A tryptophan sits on a loop of the target, a putative bacterial DNA-binding protein of the MmcQ/YjbR family, offering a nanobody its broad aromatic ring. Every structure and binding effect here is computed rather than measured.

Target: MSALDTLLAHALTYPEAWEDHPWGETVVKVRQKIFVFLGREAGEGCHVTVKLPRSGPFALDMPNVAATGYGLGRAGWVTAKFAAGEDVPLDLLRGWVKESYQAVAPKKLATLLGA

Starting nanobody: QVQLVESGGGLVQAGGSLRLSCAASGRTSSIYVVGWFRQAPGKEREIVGAIRWRDGSTYYADSVRGRVTISRDYAQNTVYLQMNSLKPEDTAVYYCAANTWSGGSPARMLLGFEYWGQGTQVTVSS

Predicted starting complex, target first:
């Protein structure tokens, strides 16, 4: 199971999460809002885009992580890129998906996850 | 710089149709994606759909899927939103927006747009 498949399965466990494919790119939404993008890079690499209001500063210190462009970085969105064969830190990324969900979802749904 | 001007809004009865236009000017050759958004009073602005400039492929939000069509007129640098089977719930200010930022994928551009029009009011009466 690829890292992307693992993160997709994880994202779909959140309340009212559902999968969509705008222009063929895999996203997961809560209601009408996207909380994670899961994309392939050229070759067998991948990228993950999430909203990190708490972990963003830490995430941005990593060399493969950049603020998402055109003002999305100021809203807390970051993109992490992984080359083919690169170790993907799945435990860290699952935590980031949870943080992004909590940031995007209606407060009632986010409260169901707890702190 | 890109400038966007919406037109075509107005009052329409439920079940009716309306076509909105978004005229782009300025550095229009740099546009990657044009989106249509709407905002009802007291609600958050939401995407209606978007069109990729180069290939004309479209994306539609679930709330309007099957009732709207987005298209582009190459000669006039204009994007259209055709709305059919209108409901009172479609009452909102409609905005067009554009991105010249490629972002590596058009889907990520859906998170934020650089250029916005002034909006055009659509009111659907029962």
């Amino acid at each position: 199971m690829s890292a992307l498949d693992t993160l997709l399965a994880h994202a779909l466990t959140y309340p009212e999460a559902w999968e969509d494919h705008p222009w063929g790119e895999t996203v997961v939404k809560v209601r009408q809002k996207i909380f994670v993008f899961l994309g392939r890079e050229a070759g067998e690499g991948c990228h993950v885009t999430v909203k990190l209001p708490r972990s963003g500063p830490f995430a941005l210190d990593m060399p493969n992580v950049a603020a998402t462009g055109y003002g999305l970085g100021r809203a807390g969105w970051v993109t992490a890129k992984f080359a083919a064969g690169e170790d993907v830190p799945l435990d860290l990324l699952r935590g980031w998906v949870k943080e992004s969900y909590q940031a995007v979802a209606p407060k009632k749904l986010a409260t169901l996850l707890g702190a | 710089q890109v400038q966007l001007v919406e037109s075509g809004g107005g009052l329409v009865q439920a079940g009716g149709s309306l076509r909105l236009s978004c005229a782009a000017s300025g550095r229009t050759s740099s546009i990657y994606v044009v989106g249509w958004f709407r905002q009802a009073p007291g609600k958050e602005r939401e995407i209606v759909g978007a069109i990729r400039w180069r290939d004309g492929s479209t994306y539609y939000a679930d709330s309007v899927r099957g009732r709207v069509t987005i298209s582009r007129d190459y000669a006039q640098n204009t994007v259209y939103l055709q709305m059919n089977s209108l409901k009172p719930e479609d009452t909102a200010v409609y905005y067009c927006a554009a991105n010249t930022w490629s972002g590596g994928s058009p889907a990520r551009m859906l998170l934020g747009f650089e250029y916005w029009g002034q909006g055009t009011q659509v009111t659907v009466s029962s």

Numbering is sequential along each chain, with no antibody scheme. Edited positions belong to the binder, and the residues they touch, like that tryptophan, W23, belong to the target. Edits are made on the working design, the best so far.

Problem: In CDR2, R52 rests on W23, while Y59 touches P22 and W23 and hydrogen-bonds to D20 and K29. In CDR3, L111 meets I34, F37, L72 and W77. Would R to T at position 52, Y to F at 59 and L to I at 111 make a stronger or weaker candidate?

Solution: Far weaker, the prediction says, with no reliable pose. Losing the tyrosine's hydroxyl may contribute.

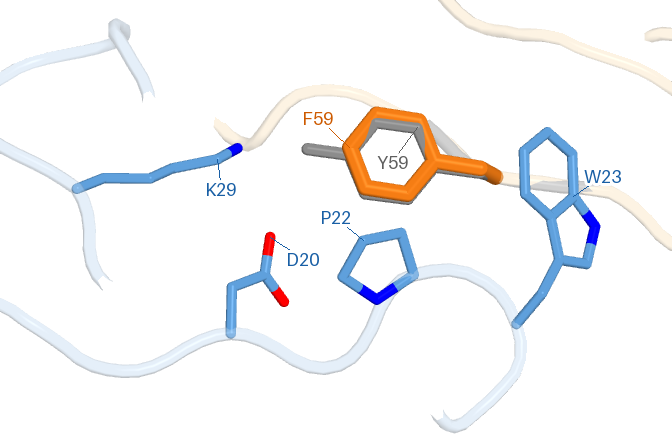
Y to F at position 59 (old side chain gray, new orange), with target D20, P22, W23 and K29 in blue. Throughout, dashed lines are the polar contacts of just the one model drawn; the text follows the consensus of the predictions, so the two can differ.

Problem: In CDR3, P106 touches W23, while R108 lies against F37 and T49 and hydrogen-bonds to T79. Would P to G at position 106 and R to Y at 108 loosen the grip?

Solution: No, predicted grip is similar, and neither edit is kept. G106's backbone bonds to E25, while Y108 touches F37, T49 and T68 and hydrogen-bonds to T49. Gains may offset losses.

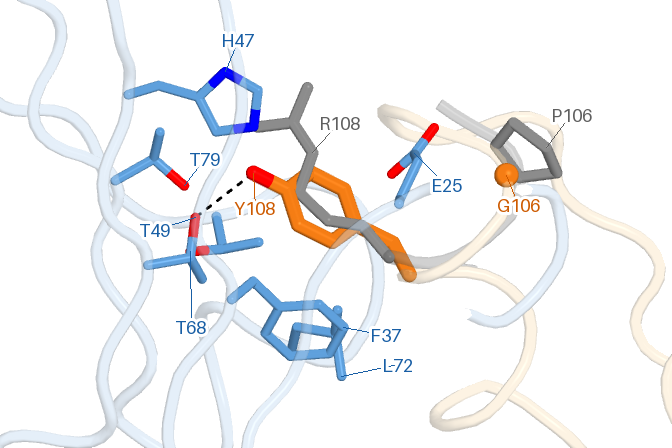
Edits to G106 and Y108, near target E25, F37 and T49.

Problem: CDR3's W101 leans on Y70 and L72, and L110 on P22 and W23. True or false: W to S at position 101 with L to R at 110 changes binding very little.

Solution: False; predicted binding deteriorates sharply, leaving no dependable pose. Both edits plausibly remove hydrophobic packing.

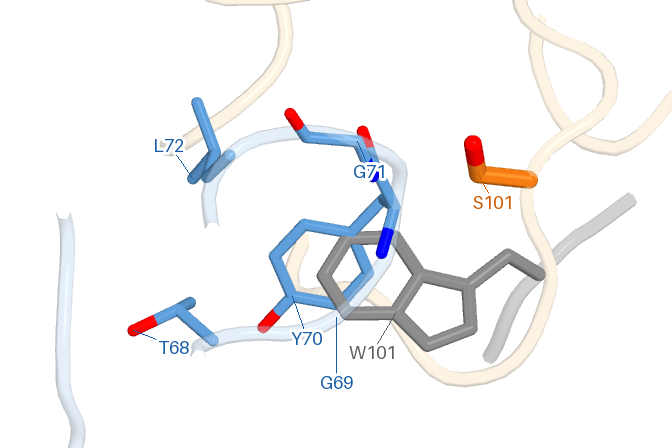
W to S at position 101, near target Y70 and L72.

Problem: W101 touches Y70 and L72, and CDR3's S105 hydrogen-bonds to E25. What do W to V at position 101 and S to R at 105 do to affinity?

Solution: They greatly reduce predicted affinity, and placement becomes uncertain. Valine may be too small, or arginine too bulky.

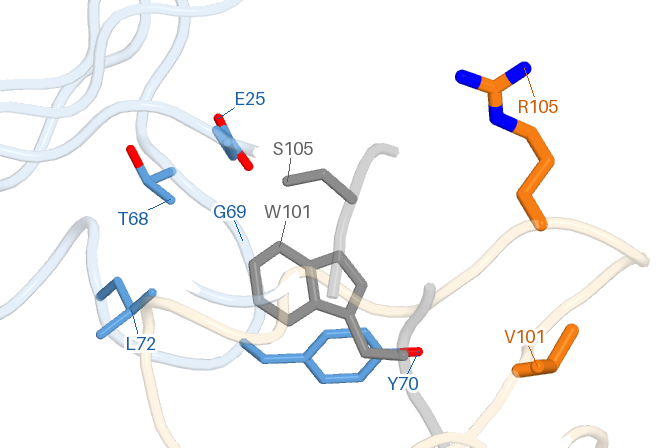
Edits to V101 and R105, near target E25 and Y70.

Problem: R52 touches W23, and L111 the hydrophobic patch around F37. Which binds more strongly, the working design or one with R to K at position 52 and L to I at 111?

Solution: Neither; they are predicted to be equivalent, so the working design stays. Both replacements keep the same partners, probably because their chemistry is conserved.

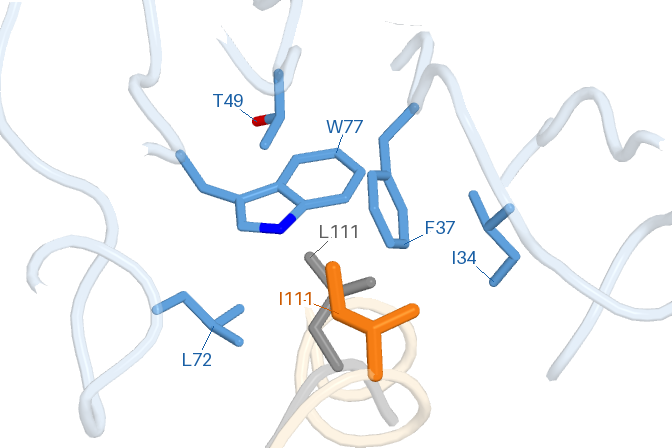
L to I at position 111, near target I34, F37, L72 and W77.

Problem: CDR2's I51 grazes W23, S105 bonds to E25, and CDR3's A107 nestles against P22, E25 and F37. How do I to V at position 51, S to A at 105 and A to V at 107 fare?

Solution: Far worse in the prediction, with no settled pose. Alanine lacks serine's hydroxyl, and valine may crowd position 107.

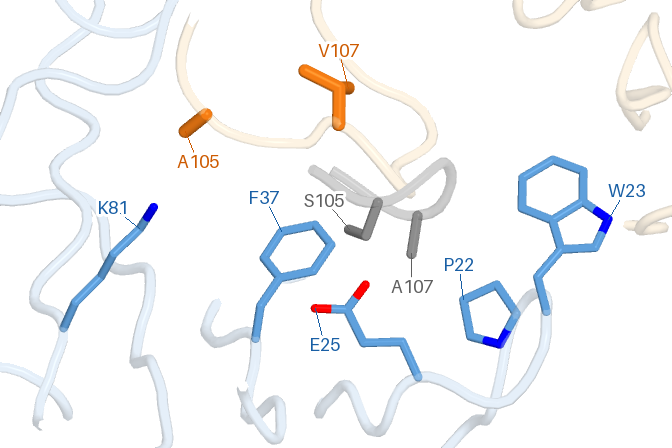
Edits to A105 and V107, near target P22, E25 and F37.

Problem: P106 touches W23, L111 covers the hydrophobic patch, and neighbouring G112 skims L72. Would P to V at position 106, L to R at 111 and G to D at 112 strengthen or weaken the candidate?

Solution: They are predicted to weaken it greatly, and no clear pose emerges. Burying a charge at 111 is one plausible cause.

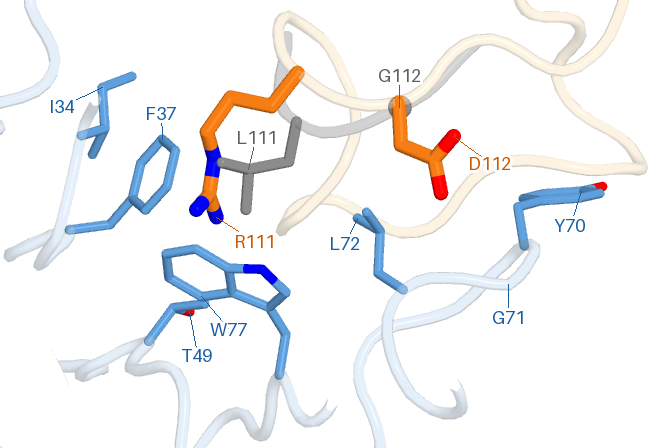
Edits to R111 and D112, near target F37, L72 and W77.

Problem: Y59 bonds to D20 and K29, P106 meets W23, and A107 fits against P22, E25 and F37. Would Y to L at position 59, P to M at 106 and A to H at 107 cost grip?

Solution: Yes, modelled grip loosens drastically. Without a trustworthy pose, lost hydrogen bonds and crowding are only suspects.

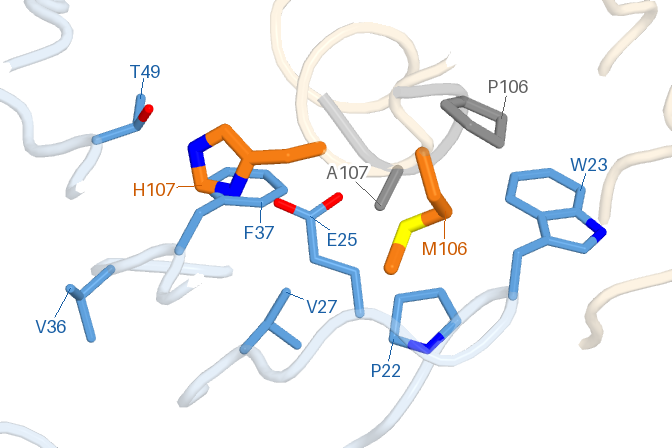
Edits to M106 and H107, near target P22, W23 and F37.

Problem: S105 bonds to E25, and G112 brushes L72. True or false: S to R at position 105 with G to S at 112 hardly changes binding.

Solution: False; predicted binding declines, and the pose is uncertain. Arginine could attract E25, but may be too long here.

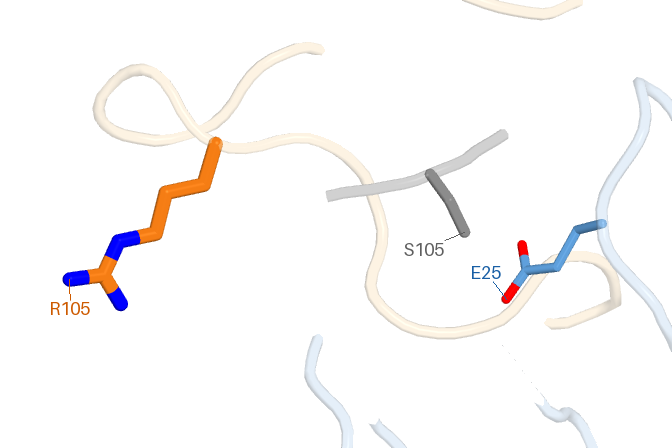
S to R at position 105, near target E25.

Problem: In CDR2, I51 grazes W23, and S57 hydrogen-bonds to it through both backbone and side chain. What do I to L at position 51 and S to A at 57 do to affinity?

Solution: Predicted affinity barely moves, and neither is kept. The grazing contact and backbone bond survive, suggesting this serine's hydroxyl is dispensable.

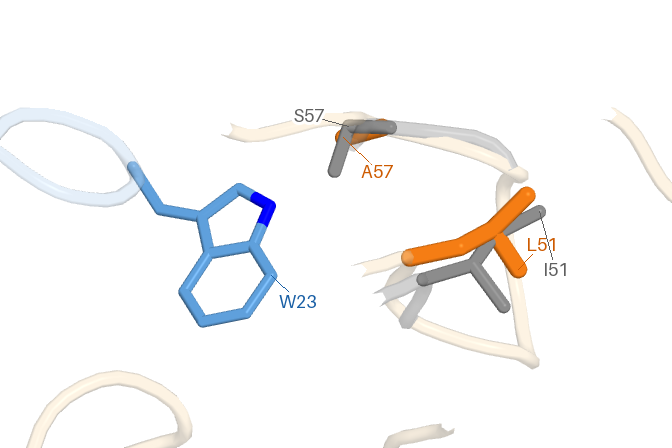
Edits to L51 and A57, near target W23.

Problem: CDR1's V33 barely reaches W23, CDR3's G104 has no steady partner, and R108 contacts F37, T49 and T79. How does V to L at position 33, with G to D at 104 and R to I at 108, rank against the working design?

Solution: It is predicted to bind more strongly and becomes the working design. L33 presses on W23, I108 keeps F37, D104 stays free, and binder R65 gains a salt bridge to D20. Leucine's longer reach may help, though no edit is isolated.

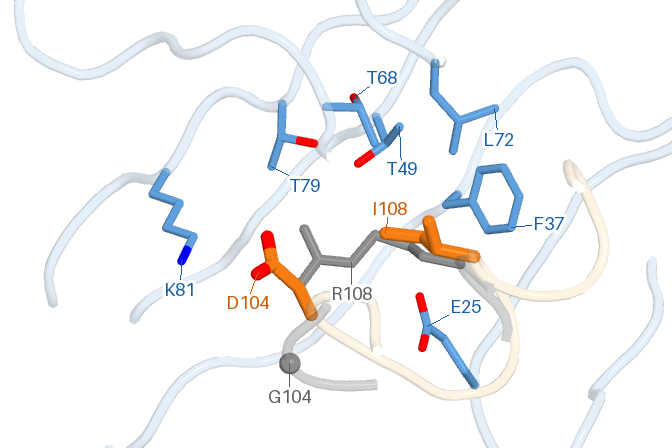
Edits to D104 and I108, near target E25, F37 and T49.

Problem: Y59 bonds to D20 and K29, and CDR3's S102 brushes Y70. How do Y to F at position 59 and S to V at 102 fare?

Solution: Far worse, by prediction, with no credible pose. Both designs carrying F59 suffer, which implicates the missing hydroxyl without proving it responsible.

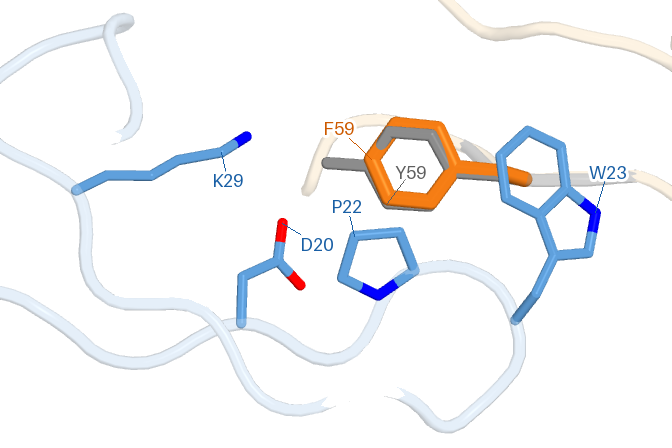
Y to F at position 59, near target D20 and K29.

Problem: W101 rests on Y70, which S102 only skims. Would W to Y at position 101 and S to R at 102 make a stronger or weaker candidate?

Solution: Neither; predicted binding is equivalent, and the working design stands. Both contacts persist, suggesting another aromatic ring can serve at 101.

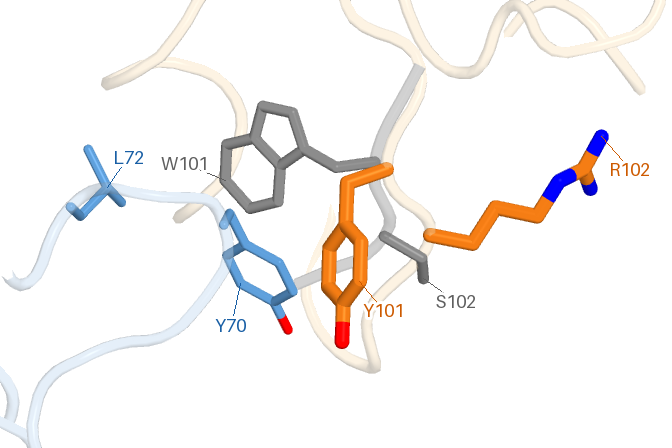
Edits to Y101 and R102, near target Y70 and L72.

Problem: In the working design, CDR3's G103 and E114 lack steady partners. Would G to S at position 103 and E to D at 114 loosen the grip?

Solution: No, predicted grip tightens, and both edits carry forward. S103 only grazes Y70 and D114 has no steady contact, which explains little. Binder P106 and A107 gain contacts with E25, perhaps through a loop shift.

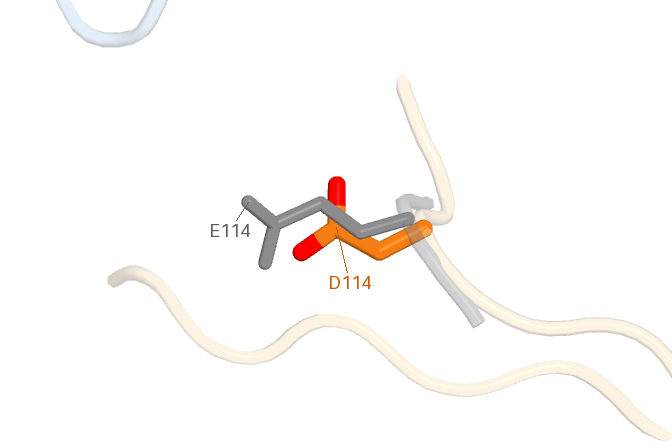
E to D at position 114.

Problem: I108 now touches F37 and T68. True or false: I to V at position 108 changes binding very little.

Solution: True, as modelled, so I108 stays. Valine keeps F37, apparently the partner that matters more, while T68 and the newly gained E25 contacts slip away.

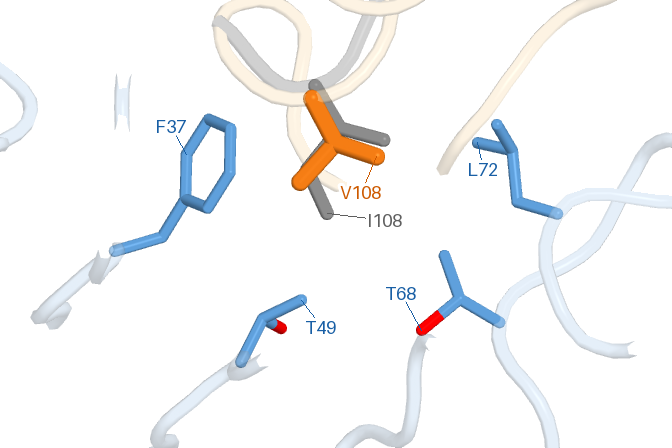
I to V at position 108, near target F37 and T68.

Problem: D104 now lightly touches E25. What does D to L at position 104 do to affinity?

Solution: It raises predicted affinity and is kept. L104 settles against T68 and G69. Binder N99 and T100 engage Y70 as W101 releases it, and the recently gained E25 contacts disappear. Trading an acid near another acid for nonpolar packing likely helps.

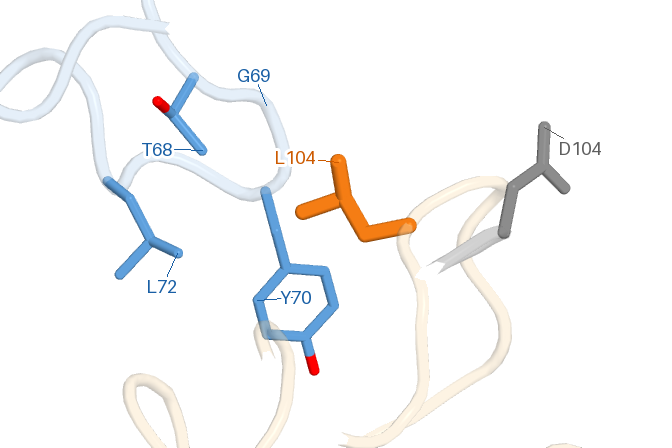
D to L at position 104, near target T68 and G69.

Problem: S105 bonds to E25, and G112 skims Y70 and L72. How do S to T at position 105 and G to R at 112 fare?

Solution: Better in the prediction, and both are kept. T105 retains the hydrogen bond and adds packing against E25. R112 lies along Y70 and L72 and bonds to Y70's backbone. Either could supply the gain.

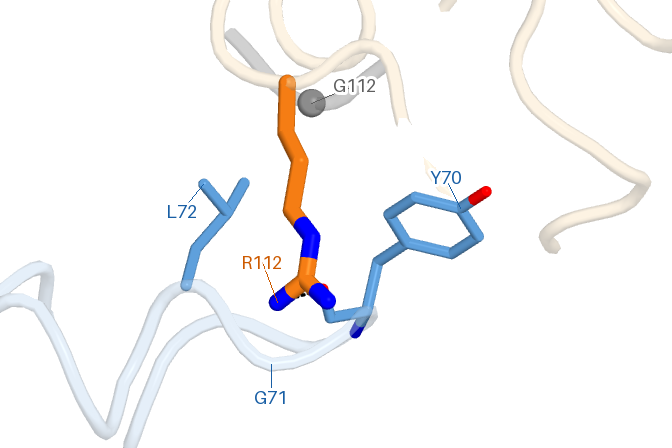
G to R at position 112, near target Y70 and L72.

That design is the overall best, predicted to bind far better than the start, with a confidently modelled interface: QVQLVESGGGLVQAGGSLRLSCAASGRTSSIYLVGWFRQAPGKEREIVGAIRWRDGSTYYADSVRGRVTISRDYAQNTVYLQMNSLKPEDTAVYYCAANTWSSLTPAIMLLRFDYWGQGTQVTVSS

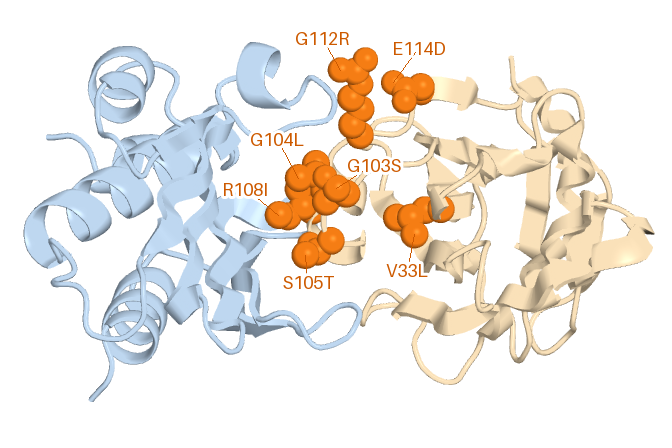
The final complex, target pale blue and binder pale orange, with changed side chains as orange spheres.

The predictions favor surrounding target W23 with nonpolar side chains at binder positions 33, 50, 106 and 110, plus a tyrosine at 59 that hydrogen-bonds to D20 and K29. Target E25 suits a small hydroxyl-bearing residue at 105, and the F37 patch suits alanine at 107 and aliphatic residues at 108 and 111. Along target T68 to L72, they favor leucine at 104 and probably arginine at 112.

The cautions come from combined edits, so they are tentative: avoid removing the hydroxyl at 59 or 105, enlarging 107, or placing arginine at 105, 110 or 111.